The target is a head decoration protein from a viral metagenome.

Target sequence: MSNTLYARTTLGNIADLTTPSSTQKYVLGEQVLAYDSDNKVIAKYEYVKSHGTLGINIPYVIVASSTAGSEVITAAPFTLAAPGLRVCVPQVAFTSGYYGFVLIQGIGDAIMTAETYAVGDHLQVLNAGVAMVVDGSTGSTTYSVNTCAICKEAGTTAVAKSIYLIDRQAVCAAS

Starting binder: SARRFTDEELRELRRALQKAEPEYAEYLDGPIENFRQLTIADTAEYFRGALANAKRNGRPPPPFDPIIALLEEMRRREERQ

Predicted starting complex, target first:
Amino acid sequence: MSNTLYARTTLGNIADLTTPSSTQKYVLGEQVLAYDSDNKVIAKYEYVKSHGTLGINIPYVIVASSTAGSEVITAAPFTLAAPGLRVCVPQVAFTSGYYGFVLIQGIGDAIMTAETYAVGDHLQVLNAGVAMVVDGSTGSTTYSVNTCAICKEAGTTAVAKSIYLIDRQAVCAAS
Amino acid sequence: SARRFTDEELRELRRALQKAEPEYAEYLDGPIENFRQLTIADTAEYFRGALANAKRNGRPPPPFDPIIALLEEMRRREERQ
Repeated sequence: MSNTLYARTTLGNIADLTTPSSTQKYVLGEQVLAYDSDNKVIAKYEYVKSHGTLGINIPYVIVASSTAGSEVITAAPFTLAAPGLRVCVPQVAFTSGYYGFVLIQGIGDAIMTAETYAVGDHLQVLNAGVAMVVDGSTGSTTYSVNTCAICKEAGTTAVAKSIYLIDRQAVCAAS
Repeated sequence: SARRFTDEELRELRRALQKAEPEYAEYLDGPIENFRQLTIADTAEYFRGALANAKRNGRPPPPFDPIIALLEEMRRREERQ
């Protein structure tokens, strides 16, 4: 099979990375590679339809629906739910039902839990969580399969901090 | 119980979170909207889970004891209704 190539990672307008819209402009689940010149790395974003209001820098799951004849990629509040949890972190807020891109891999900002977190700490999201929680510590020989991000900026307060989001399936930790 | 927050209870929770962590105020709109979509029980479980996780990792606990106490009081209001 031969394809006429379309650059599915080419945005018609670069502002779409930061501007959710009530109108669907891309295919749900479409991924875009963006160069972050400040960190000199590639970041990966995925096009979603929000299930509800999305808070900036709050980790969410991407849920793929297989409703008959359609599939919808949404971001929803973290819950202990069916297997296949994929973590994303909106870098901008979404109005409920809006379409836009969310960070799925690379460097971005995420809200941290008010605990001590250090550069290199493994981060997870707990059931019903609204922030990253330290999963393990640098130098620990005990790690969890729940890790979805790595801490890039140390602190102790519940504010947005730099993280490296890992594009992997995360298992939501029970309380 | 599957009880969700009233608007007044969300205002109480916001105030408690701001008091526990003043720098959090800038970031609370998103979390409060998430909690509106969840039950009080699930929300309490999150804060308890964060404390338990810090203990498991040998780290100082986050300042969530007042938050958990408030959430448990809210659940007791449910029992009186």

All structures and binding outcomes here are computer predictions, not measurements.

## Trial 1: L38F

L38F is predicted to impair binding. In a binder loop, L38 rests against target A128. The ring keeps that contact and reaches target P77, but binder E45 loses its hydrogen bond to target S175, so the extra bulk may unsettle its surroundings. The starting sequence remains the working design.

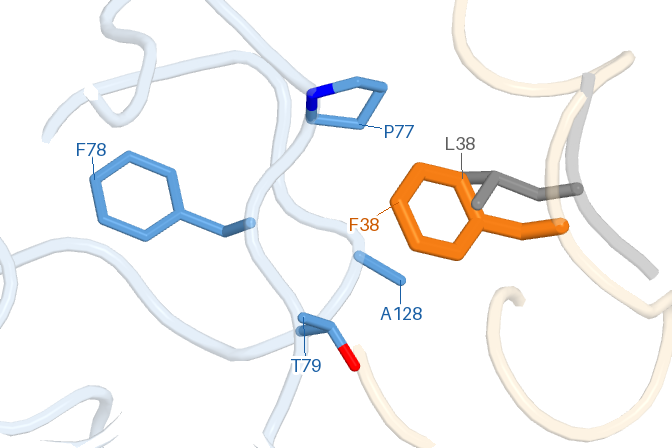
L38F beside target P77 and A128, with the old side chain gray, the new one orange and target residues blue. These views use one predicted model apiece and draw its polar contacts as dashes; the text counts only contacts that most of the models share.

## Trial 2: Y46I+A54N+N57D

The Y46I+A54N+N57D variant is expected to be a much weaker binder and cannot be placed reliably on the target. All three sites lie in binder helix 3. Y46 normally hydrogen-bonds to target T113 and covers target L126, A128, G129 and V130, while A54 grazes target E115 and N57 bonds to the backbone of target V134. Losing the broad ring is a plausible cause, though no swap is isolated.

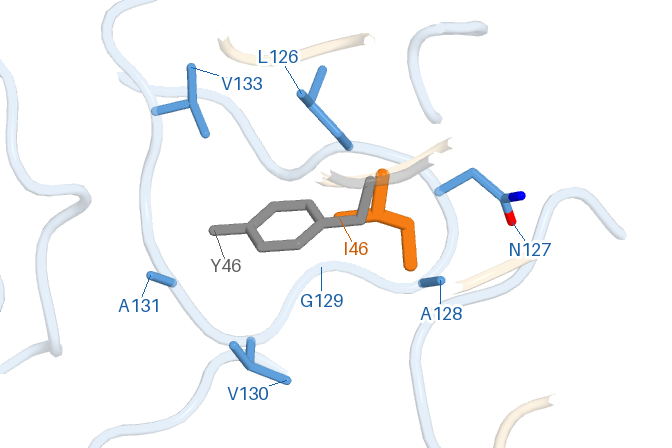
Y46I overlaid on the working design's pose, near target L126, A128 and V130.

## Trial 3: P31E

P31E is predicted to impair binding severely, leaving no dependable bound structure. In binder helix 2, P31 nestles against target I58 and V130. A carboxylate there would probably have to shed water without finding a polar partner.

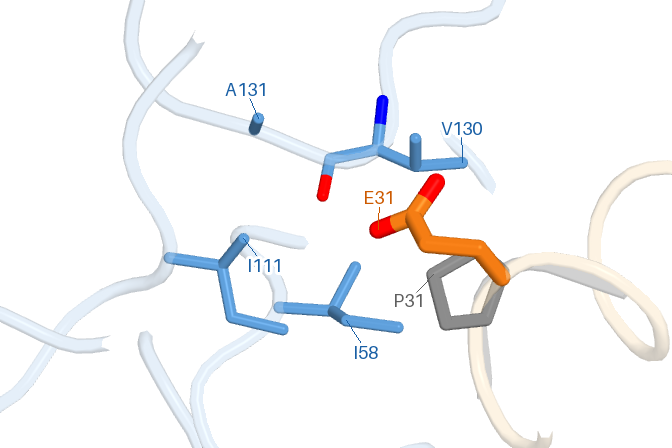
P31E superimposed on the earlier pose, with target I58, I111 and V130.

## Trial 4: Y24F+E33V

With Y24F+E33V, the design is expected to be a far weaker binder, and its placement is uncertain. In helix 2, Y24 had touched target A158, and E33 target T53. One swap removes a hydroxyl, and the other trades an acid for a branched residue less suited to helices. Either could be responsible.

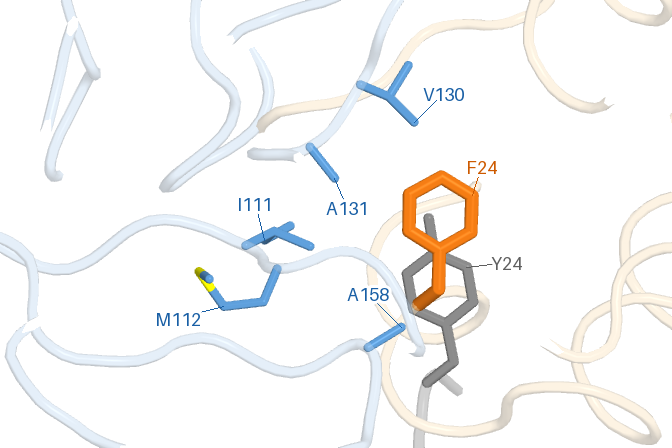
Y24F laid onto the earlier pose, near target I111 and A158.

## Trial 5: E45D

E45D is predicted to improve binding and joins the working design. The shorter acid in helix 3 keeps the hydrogen bond to target S175 and adds one to target N127. With the charge unchanged, the gain likely comes from better placement of the carboxylate.

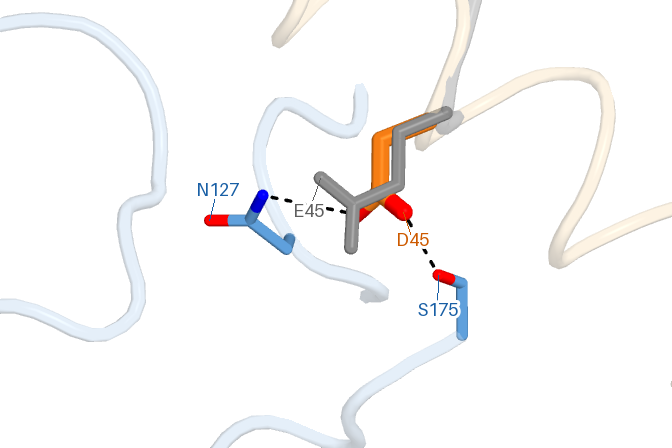
E45D with target N127 and S175.

## Trial 6: E23L+Q37S

E23L+Q37S is predicted to impair binding greatly, and no convincing complex emerges. In helix 2, E23 had hydrogen-bonded to target T157, while Q37 leaned on target P77. Leucine's side chain cannot make that bond and serine has less reach, so both may contribute.

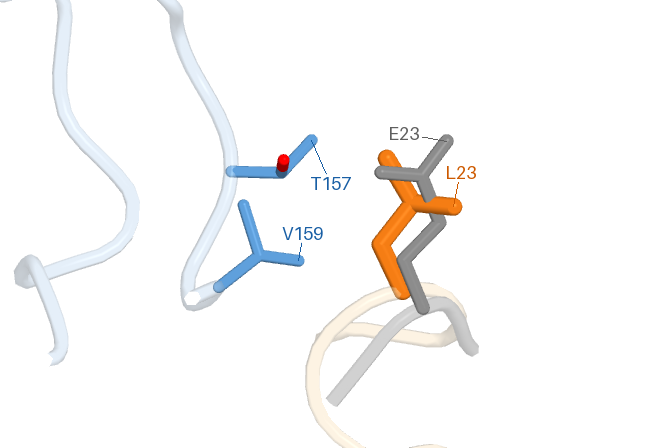
E23L overlaid on the earlier pose, beside target T157 and V159.

## Trial 7: Y24V+Y27I+Q37Y

Y24V+Y27I+Q37Y is expected to make a much weaker binder, with no clear docking arrangement. Y27 in helix 2 had spanned target I111, V159 and A160, with Y24 on target A158 and Q37 on target P77. Replacing both rings with smaller, branched residues may leave gaps, although the new tyrosine could also interfere.

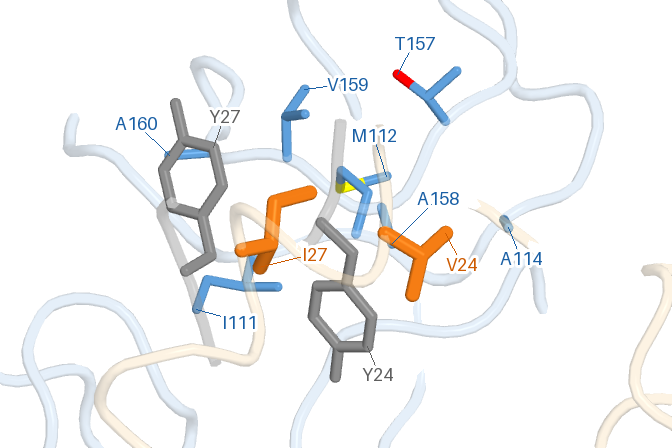
Y27I and Y24V on the earlier pose, with target I111, A158, V159 and A160.

## Trial 8: E21I+Y46I+A54S

E21I+Y46I+A54S is predicted to impair binding sharply, leaving the new contacts unknown. Binder loop residue E21 had met target A114 and T157, and A54 only brushed target E115. Y46I again removes the ring lying over target L126 and V130, which adds suspicion without proving it the cause.

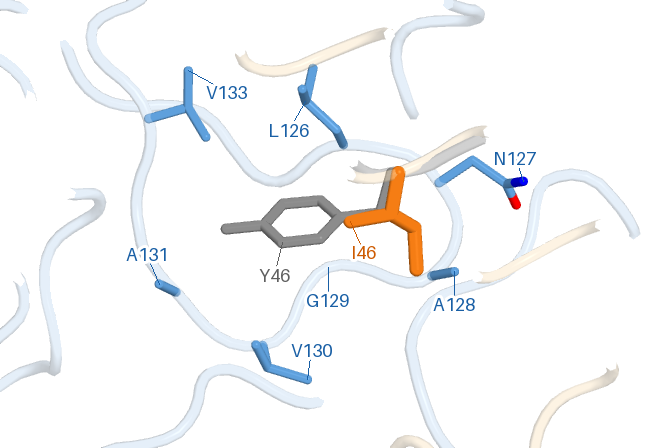
Y46I superimposed on the earlier pose, near target L126, G129 and V130.

## Trial 9: Y27Q

The Y27Q variant is expected to be a weaker binder. Glutamine still touches target V159 and hydrogen-bonds to the backbone of target A160, but lets go of target I111. The polar bond apparently cannot replace the ring's nonpolar coverage.

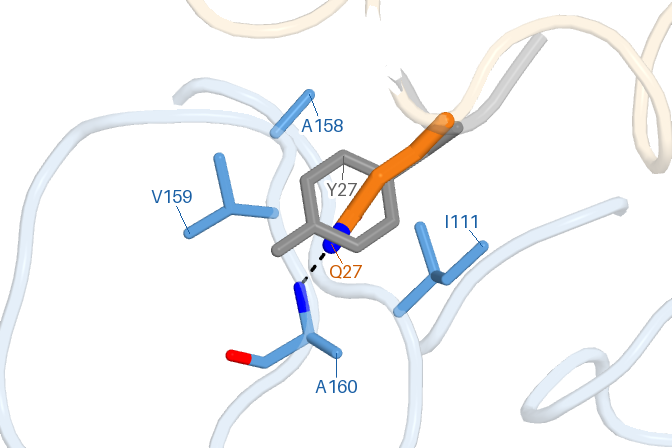
Y27Q with target I111, V159 and A160.

## Trial 10: Q37M

Q37M is predicted to impair binding. Methionine stays against target P77 and also reaches target H51, yet binder D45 loses its hydrogen bonds to target N127 and S175. That loss may outweigh the local gain.

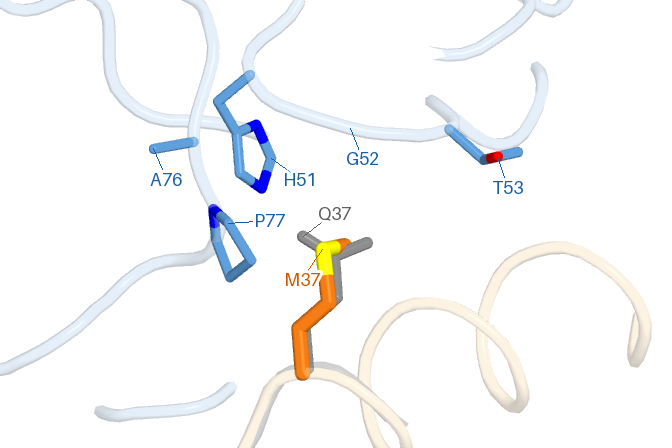
Q37M beside target H51 and P77.

## Trial 11: P31D+F35L+Y46N

With P31D+F35L+Y46N, the design is expected to be a far weaker binder and has no trustworthy bound position. All three original residues touch target V130. Making two polar and shrinking the third probably dismantles a hydrophobic cluster, though their shares cannot be separated.

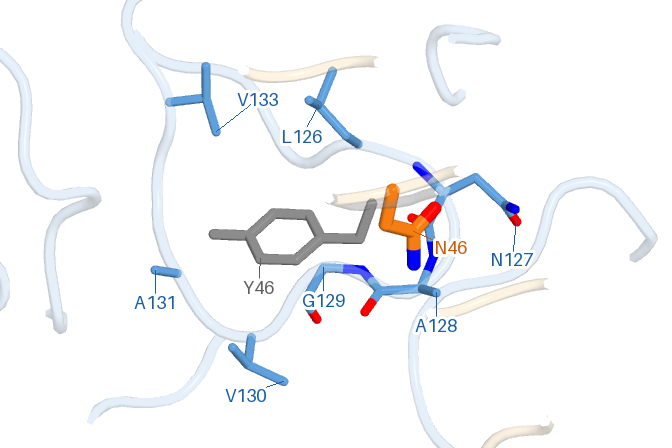
Y46N laid onto the earlier pose, near target L126, A128 and V130.

## Trial 12: E33K

E33K is predicted to impair binding strongly. Lysine touches target T53 just as glutamate does, so the contacts do not explain the drop. The charge reversal may matter.

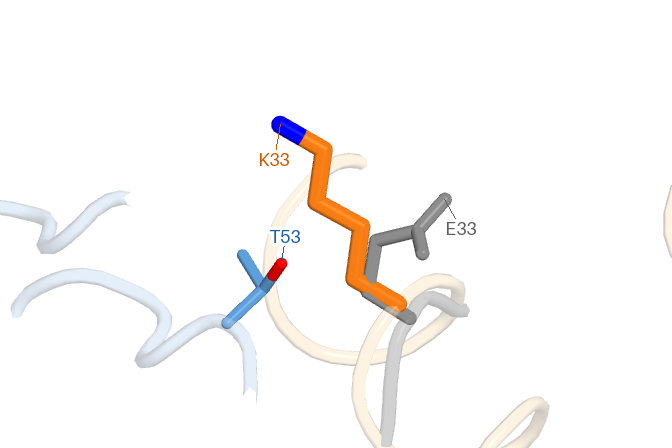
E33K next to target T53.

## Trial 13: N34T

N34T is expected to give a stronger binder and is carried forward. In helix 2, threonine preserves the hydrogen bond to target Y60 and the contact with target V130, and now meets target P77. Its hydroxyl and methyl seem well matched to this partly polar, partly greasy spot.

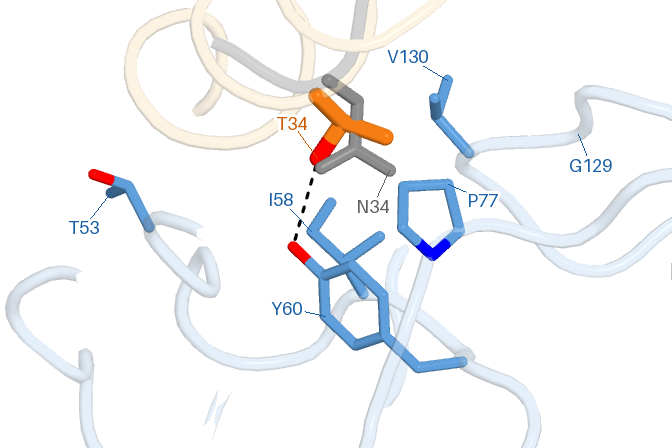
N34T among target Y60, P77 and V130.

## Trial 14: Y24L+P31I+A50S

Y24L+P31I+A50S is predicted to improve binding, so all three swaps enter the working design. L24 keeps the contact with target A158. I31 sits against target I58 and V130, though proline had by now also reached target I111. S50 in helix 3, like alanine, only skims target T113 and L126.

Elsewhere, binder Y27 gains target I56 and binder Q37 hydrogen-bonds to target H51. Binder E21 slips off target T157, while binder E23 and Y46 lose their hydrogen bonds to target T157 and T113, respectively. The interface may be settling into a better overall fit, but no single swap can take the credit.

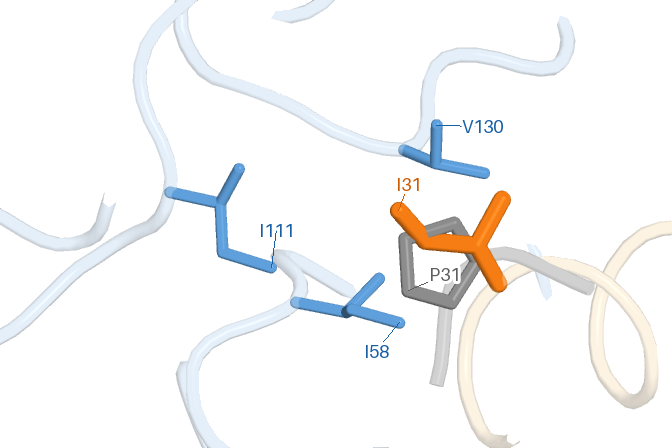
P31I with target I58, I111 and V130.

## Trial 15: L38F

On this background, L38F is predicted to impair binding severely. Both side chains touch target P77 and A128. Binder E23 regains its bond to target T157, but binder T34 loses target P77, and binder Q37 loses target H51 and G52. As before, the ring seems to disturb other contacts.

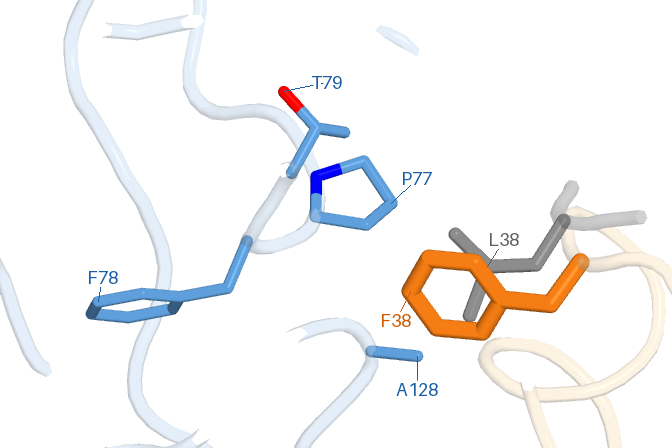
L38F near target P77, T79 and A128.

## Trial 16: Q37E+P60T

The Q37E+P60T variant is expected to be a stronger binder and becomes the working design. E37 keeps target P77 but gives up target G52 and the hydrogen bonds to target H51 and the T53 backbone. In a binder loop, T60 hydrogen-bonds to target T116 where proline made no lasting contact, and nearby binder P62 gains target A114. Binder D45 and N53 lose their bonds to target N127 and Q124, respectively. The loop's new hold may outweigh these losses, but neither swap is tested alone.

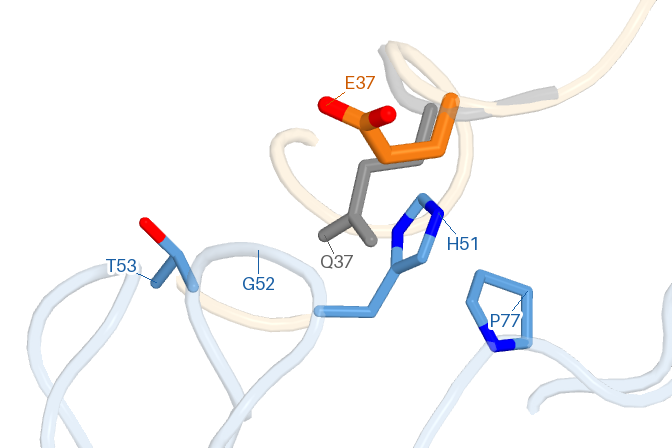
Q37E beside target H51, G52, T53 and P77.

## What this target wants

The best design carries Y24L+P31I+N34T+Q37E+E45D+A50S+P60T and is expected to be a much stronger binder than the start, with a confidently modelled interface.

Final binder: SARRFTDEELRELRRALQKAEPELAEYLDGIIETFRELTIADTADYFRGSLANAKRNGRTPPPFDPIIALLEEMRRREERQ

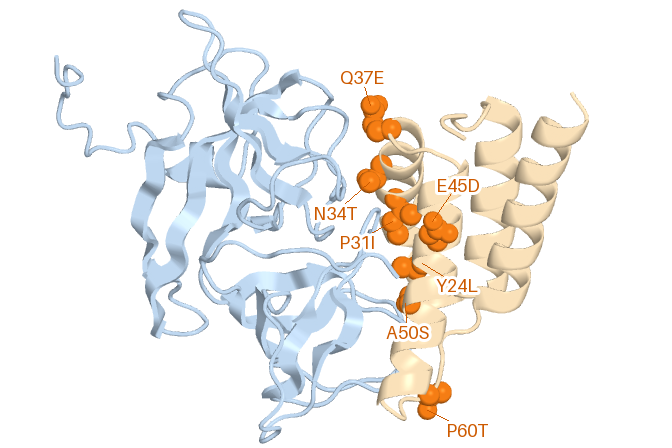
The final complex, with the target pale blue, the binder pale orange and side chains changed from the start as orange spheres.

The predictions favor a nonpolar core around target V130, supplied by binder I31, F35 and Y46, although Y46 is only ever replaced alongside other swaps. They favor tyrosine at binder position 27 to cover target I111, V159 and A160, while leucine can serve at 24 and is preferred to phenylalanine at 38.

Around that core, they favor threonine at binder position 34, bonding to target Y60, and glutamate over lysine at 33. Aspartate is preferred to glutamate at 45, though its hydrogen bonds do not persist in the final model. Further polar anchors come from binder N53 on the backbone of target V134, binder R59 in a salt bridge with target D121, and binder T60 on target T116.

On the binder, the predictions argue against acids at 31, a positive charge at 33, methionine at 37, extra bulk at 38, and removing the rings at 27 or 46. They also suggest that a new contact is worth having only when the rest of the interface does not pay more for it.